# Nanobody substitutions against acyl carrier protein

The target was acyl carrier protein: MSDIADRVKNIVVEHLGVDADKVVEGASFIDDLGADSLDTVELVMAFEEEFGVEIPDDAAEKILTVKDAVSFLEESAS

The starting nanobody, numbered sequentially rather than by an antibody scheme, was: QVQLQESGGGLVQAGGSLRLSCVASGRPVSKLIIVWFRQAPGKERKFVAAIAKRVIEYAESVKGRFTISRDNAKNTVHLQMNSLKPEDTAVYYCHSYSRLRGEEYWGKGTQVTVSS

Structure prediction before any mutation:
């Protein structure tokens, strides 16, 4: 499991207040983890601060699942 | 440290309009979550509207009457309030928060009074 994946999972658990067991790669923030649209923006902003990156709005719109977030962040770190 | 300053409140007749401003300092407003709350006398603060990146949310009671917008060049969020009703009378607060940083910031509030 990548360090990025672990850090993303921790942010999601903390921000959404969900069980860590539910935060799997394919989990949808809205459909599976109970986020609303403001929650997803909060998550994106938390990812930007945690990883020291800028996530453009058009990229943020495509971050719908845990896997989407991890994939974007791994690409940004390479 | 983020500081928030509201302005634009006042007295207006029912059916009228007001435009509130929340000027941020310390960080770009494009990097902030900005929420308007209002508090009527003797009541709890209630959510009015929020803007964060592209996301805009409204309380059901103001939907269609209020419009939130952001002016990044002036580091300001506006709340355009149309078709005002006496029940909109309250102190309006600008609020920002960051869960990651454990921070929250409040403006001093601006009074809005809608007479019938």
């Amino acid at each position: 499991m990548s360090d990025i994946a672990d850090r993303v999972k921790n942010i999601v658990v903390e921000h959404l207040g969900v069980d860590a067991d539910k935060v799997v790669e394919g989990a949808s923030f809205i459909d599976d983890l109970g986020a609303d649209s403001l929650d997803t923006v909060e998550l994106v902003m938390a990812f930007e601060e945690e990883f020291g990156v800028e996530i453009p709005d058009d990229a943020a719109e495509k971050i719908l699942t845990v896997k989407d977030a991890v994939s974007f962040l791994e690409e940004s770190a390479s | 440290q983020v500081q928030l300053q509201e302005s634009g409140g006042g007295l207006v007749q029912a059916g009228g309009s007001l435009r509130l401003s929340c000027v941020a300092s310390g960080r770009p407003v494009s990097k902030l979550i900005i929420v308007w709350f209002r508090q009527a006398p003797g009541k709890e603060r209630k959510f009015v509207a929020a803007i964060a990146k592209r996301v805009i949310e409204y309380a059901e009671s103001v939907k269609g009457r209020f419009t939130i917008s952001r002016d990044n060049a002036k580091n300001t969020v506006h709340l355009q309030m149309n078709s005002l009703k006496p029940e909109d009378t309250a102190v309006y607060y600008c609020h920002s928060y960051s869960r990651l940083r454990g921070e929250e910031y409040w403006g001093k509030g601006t009074q809005v009074t809608v007479s019938s």

All structures and changes in binding described here were predicted by computation, not measured.

## Round 1: L100Y

With L100Y, in the nanobody's CDR3 loop, predicted affinity was much higher. Leucine had rested against the target's E49. Tyrosine kept that contact, extended across target A46 and E50, and formed a hydrogen bond with E50. Its broad ring probably covered more of this helical surface while its hydroxyl suited the acidic edge. This design became the template, the best so far and the basis for subsequent substitutions.

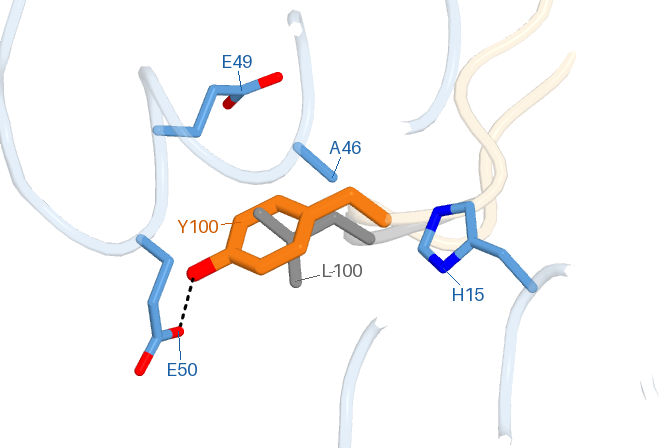
L100Y, with the old side chain in gray, the new one in orange, and target H15, A46, E49 and E50 in blue. The close-ups each come from a single predicted structure, whose polar contacts are dashed; only those that persist from model to model count as bonds in the text.

## Round 2: K31W

The CDR1 substitution K31W came out behind the template in the prediction. Lysine had only grazed target M45 and E54, and tryptophan made similarly faint contact with M45 and E48. The large ring apparently gained little to offset losing a positive charge near acidic residues, even though binder R27 picked up a salt bridge to target E49. The template kept K31.

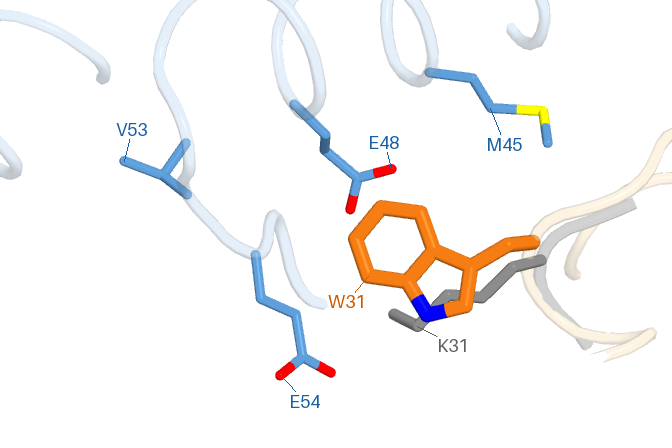
K31W beside target M45, E48 and E54.

## Round 3: Y100V

Y100V made a poorer predicted binder and was dropped. Valine reached target A46 but lost tyrosine's contacts with E49 and E50, including the hydrogen bond. Binder R101 also stopped lying against target E49, although binder K31 gained a salt bridge to target E54. A short, branched side chain seemed unable to span the patch.

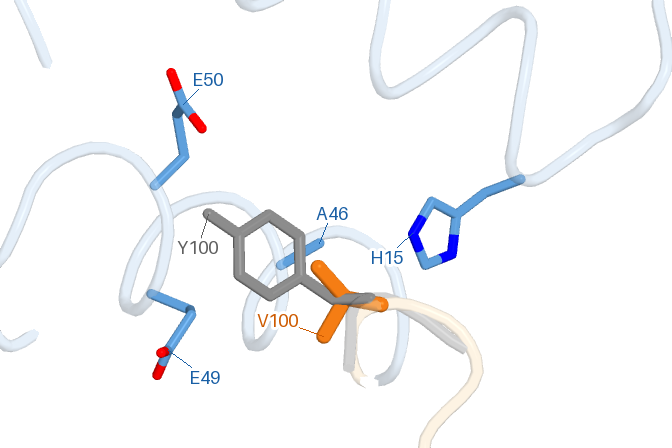
Y100V with target A46, E49 and E50.

## Round 4: I33K

Predicted affinity was lower with I33K in CDR1, so isoleucine stayed. It had sat against target E42 and M45, whereas lysine formed a salt bridge with E42 and let go of M45. Meanwhile, binder R99 lost its own salt bridge to target E42. The lysine may simply have taken over a neighbor's partner at the cost of a hydrophobic contact, and gains at binder R27, K31 and V55 did not compensate.

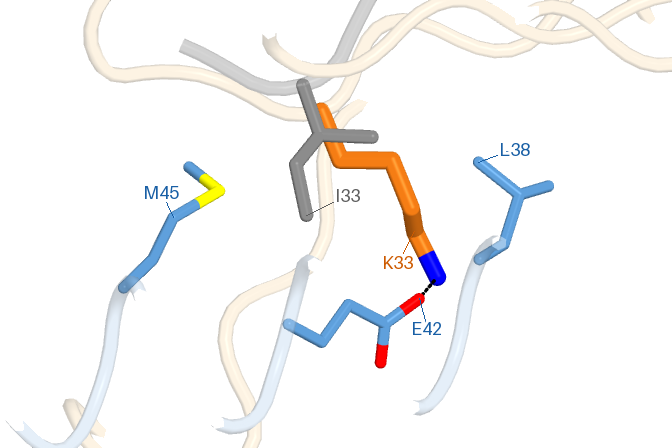
I33K near target L38, E42 and M45.

## Round 5: Y97R

In CDR3, Y97R came out behind in the prediction and was not kept. Tyrosine had both leaned on target E42 and hydrogen-bonded to it. Arginine offered a salt bridge but lacked the close packing, suggesting that the ring's fit mattered more than an opposite charge. Elsewhere, binder R27 gained a salt bridge to target E49, and binder V55 lost contact with target S37.

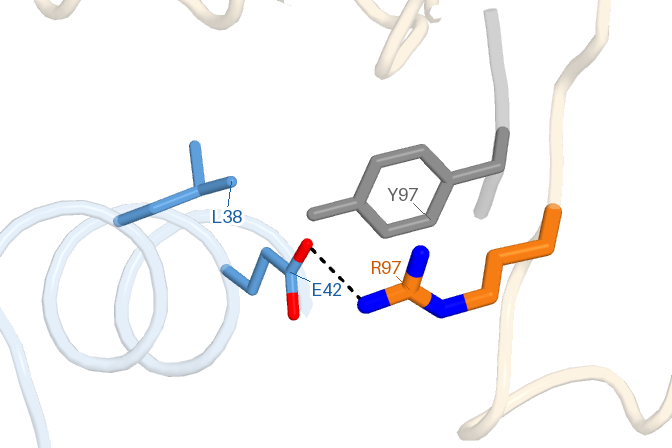
Y97R alongside target L38 and E42.

## Round 6: R101V

R101V, also in CDR3, gave a poorer predicted binder. Arginine had lain along target E49 and formed a salt bridge with it, while valine scarcely reached it. Length and positive charge probably both helped here. A new contact between binder Y100 and target I11 did not make up the difference, and the template retained R101.

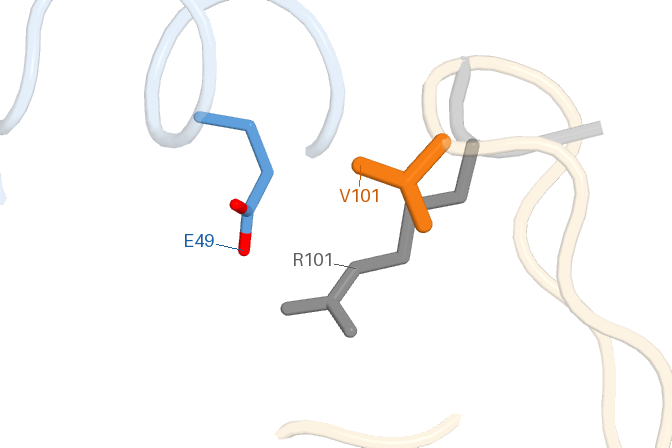
R101V next to target E49.

## Round 7: Y100D

Predicted affinity was much lower with Y100D, which was discarded. The modelled binding arrangement was too uncertain to say what replaced tyrosine's contacts with target A46, E49 and E50. On chemical grounds, a short, negatively charged side chain would likely be repelled by those glutamates.

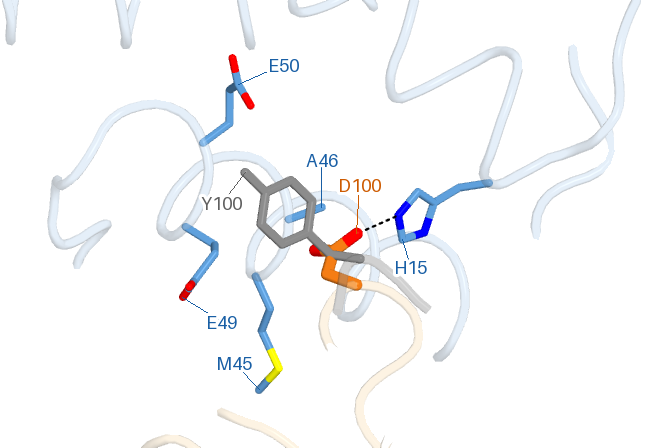
Y100D with target M45, A46, E49 and E50.

## Round 8: A50Y

The CDR2 substitution A50Y came out ahead in the prediction. Alanine had only brushed target L38, whereas tyrosine settled against it, plausibly burying more of that hydrophobic side chain. The surroundings shifted too: binder R27 and K31 gained salt bridges to target E49 and E54, respectively, while binder I33 and V55 lost contact with target E42 and S37. The template now carried A50Y/L100Y.

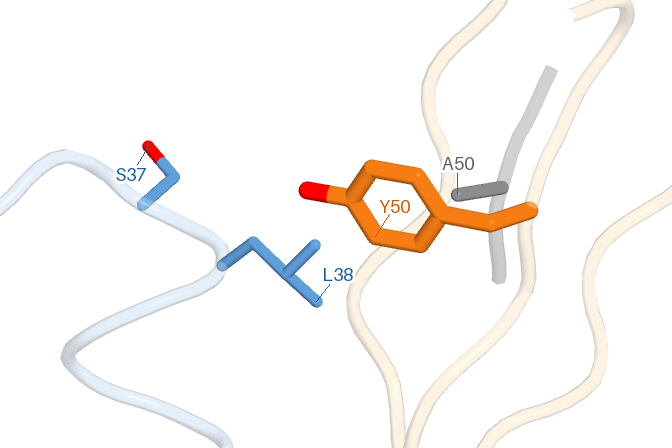
A50Y beside target S37 and L38.

## Round 9: R54P

R54P, in CDR2, was a poorer predicted binder than the new template and was set aside. Arginine had contacted target D57 and E61, with a salt bridge to the latter, but proline found no lasting partner. Neighboring binder K53 gained a salt bridge to target D57 yet came away from target V41, V44 and M45. Proline restricts the backbone, so it may have reshaped the loop.

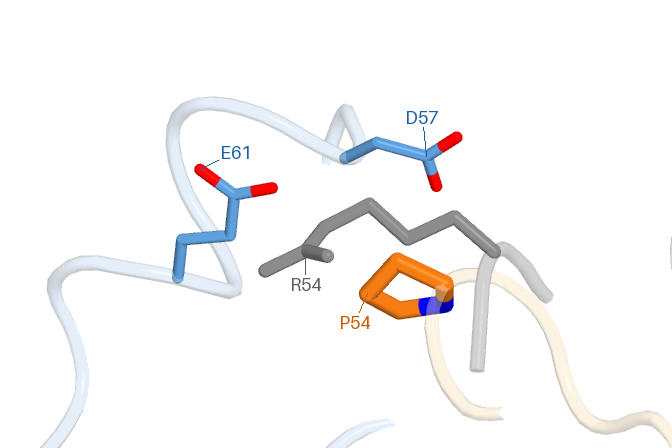
R54P near target D57 and E61.

## Round 10: Y100G

Y100G fell far behind in the prediction, leaving the template unchanged. Glycine gave up the contacts with target A46, E49 and E50 and merely skimmed H15. The salt bridge from binder R27 to target E49 also disappeared. Removing the side chain presumably left the patch uncovered and may have loosened CDR3.

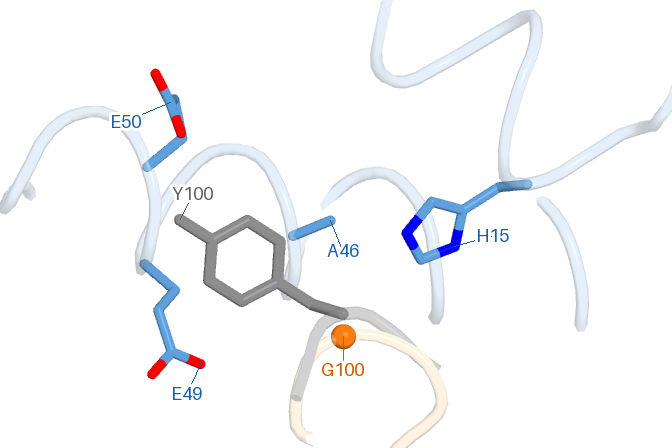
Y100G with target H15, A46, E49 and E50.

## Round 11: Y100L

Restoring the starting residue with Y100L made a much poorer predicted binder, so tyrosine stayed. Leucine again rested on target E49, without the contacts to A46 and E50 or the hydrogen bond. This mirrored round 1 and showed that tyrosine's predicted advantage held with A50Y present.

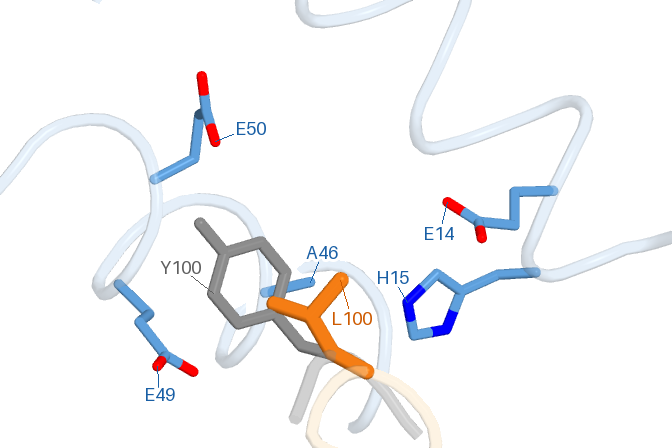
Y100L alongside target H15, A46, E49 and E50.

## Round 12: R54V

Predicted affinity was about the same with R54V, and the template kept arginine. Valine stayed against target D57 but lost the contact and salt bridge with target E61, which suggested that this charge pair contributed little overall. In that light, proline's setback in round 9 more likely came from disturbing the loop than from removing the charge.

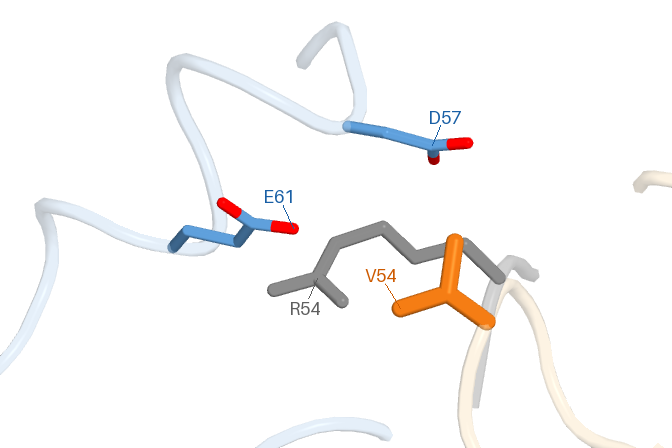
R54V beside target D57 and E61.

## Round 13: Y100R

Y100R came out far behind in the prediction and was not adopted. Arginine touched target A46 and formed salt bridges with E49 and E50, while binder K53 gained a hydrogen bond to the backbone of target I55. Those contacts looked attractive and did not readily explain so large a drop. One possibility is that flexible, exposed charge pairs could not replace a ring lying snugly across the glutamates.

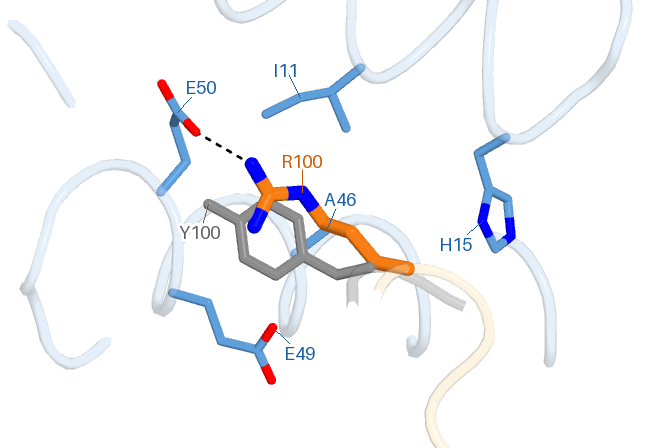
Y100R with target I11, H15, A46, E49 and E50.

## Round 14: K53V

In CDR2, K53V finished roughly level with the template in the prediction and was not carried forward. Lysine had stretched across target V41, V44 and M45 and formed a salt bridge with E48. Valine retained only the V41 contact. Binder K31 took up a salt bridge to target E48, perhaps compensating, but other CDR2 contacts were also lost, so the contacts did not fully explain the tie.

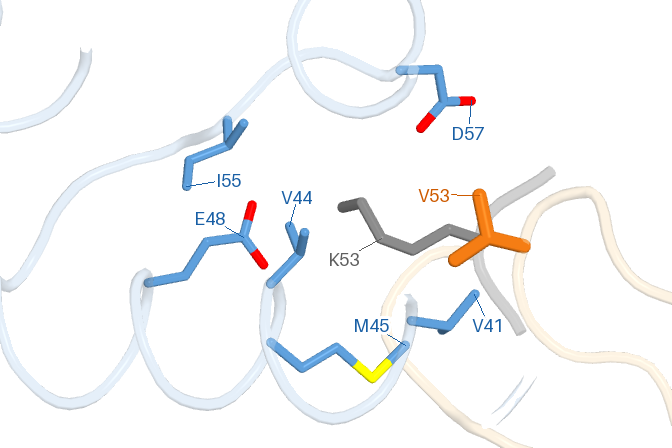
K53V near target V41, V44, M45 and E48.

## Round 15: K53R

K53R produced a better predicted binder. Arginine gave up target V44 but preserved the contacts with V41 and M45 and the salt bridge to E48. It added a salt bridge to target D57 and a hydrogen bond to the backbone of target I55. Its broad guanidinium group can serve several partners at once, which probably let it link the target's helix and adjoining loop.

Binder K31 and R54 also gained salt bridges to target E48 and D57, respectively, and binder V55 regained contact with target S37. The template became A50Y/K53R/L100Y.

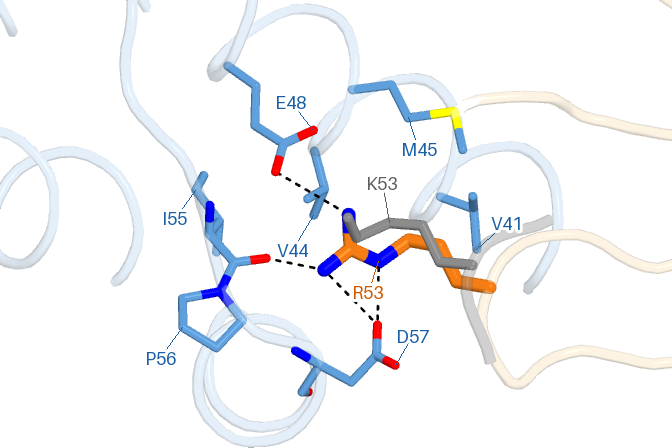
K53R with target V41, M45, E48, I55 and D57.

## Round 16: I33N

With I33N, predicted affinity was much lower, and isoleucine was retained. In this template it had nestled against target L38 and M45. Asparagine exchanged those contacts for a hydrogen bond to target E42. As with lysine in round 4, a polar link to E42 seemed a poor trade for covering hydrophobic surface.

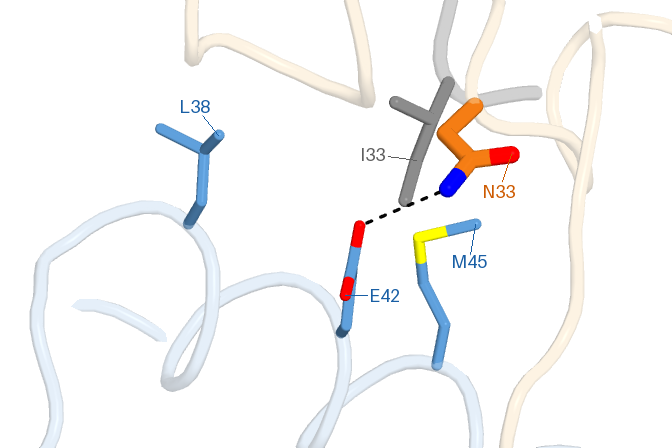
I33N beside target L38, E42 and M45.

## Round 17: Y97R

Repeated on the updated template, Y97R was a much poorer predicted binder and was dropped. A salt bridge again replaced tyrosine's packing and hydrogen bond with target E42. Binder I33 and R99 gained contacts with target E42 and D39, while binder K31 and V55 lost theirs with target E48 and S37. The result again pointed to the ring's fit, though it was unclear why the penalty exceeded that in round 5.

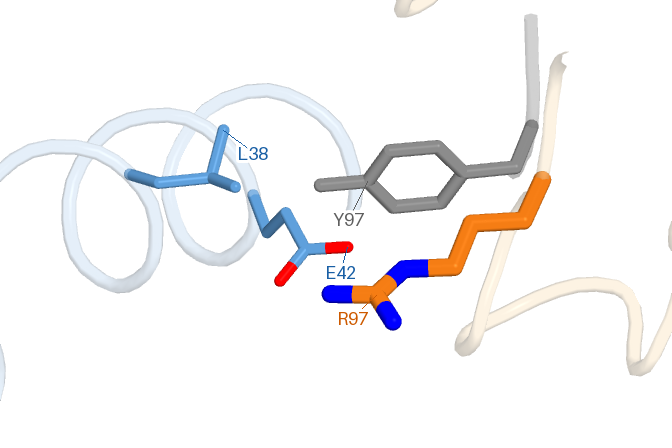
Y97R near target L38 and E42.

## The A50Y/K53R/L100Y design

The best design overall carried A50Y/K53R/L100Y. Its predicted affinity was much higher than that of the starting nanobody, and its interface was modelled with confidence.

Its sequence was: QVQLQESGGGLVQAGGSLRLSCVASGRPVSKLIIVWFRQAPGKERKFVAYIARRVIEYAESVKGRFTISRDNAKNTVHLQMNSLKPEDTAVYYCHSYSRYRGEEYWGKGTQVTVSS

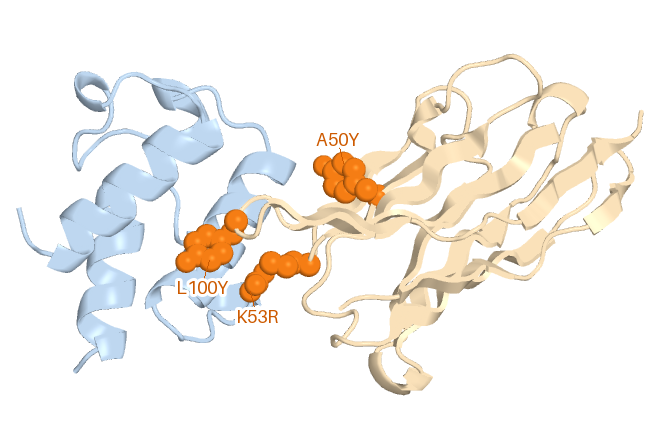
The whole final complex, with the target in pale blue, the binder in pale orange, and the A50Y/K53R/L100Y side chains as orange spheres.

## What this target wants from a binder

The predictions favored side chains that fitted closely against this acidic target. The clearest preference was tyrosine at binder position 100, spanning target A46, E49 and E50 with a hydrogen bond to E50. Tyrosine was also favored at binder position 97, against target E42, and at position 50, against target L38. Binder position 33 did best with hydrophobic isoleucine over target L38 and M45.

Positive charge was favored at particular binder sites: R53 reaching from target E48 to the loop at I55 and D57, R101 along target E49, and K31 near target E48 and E54. Binder position 54 tolerated valine in place of arginine. Binder A52, V55 and R99 also lined the interface, but were never varied.

The predictions argued against small, aliphatic or charged replacements for binder Y100, polar residues at position 33, tryptophan at 31, proline at 54, arginine at 97 and valine at 101. Even on this negatively charged surface, they favored keeping a well-seated ring or hydrophobic side chain over trading it for a new salt bridge.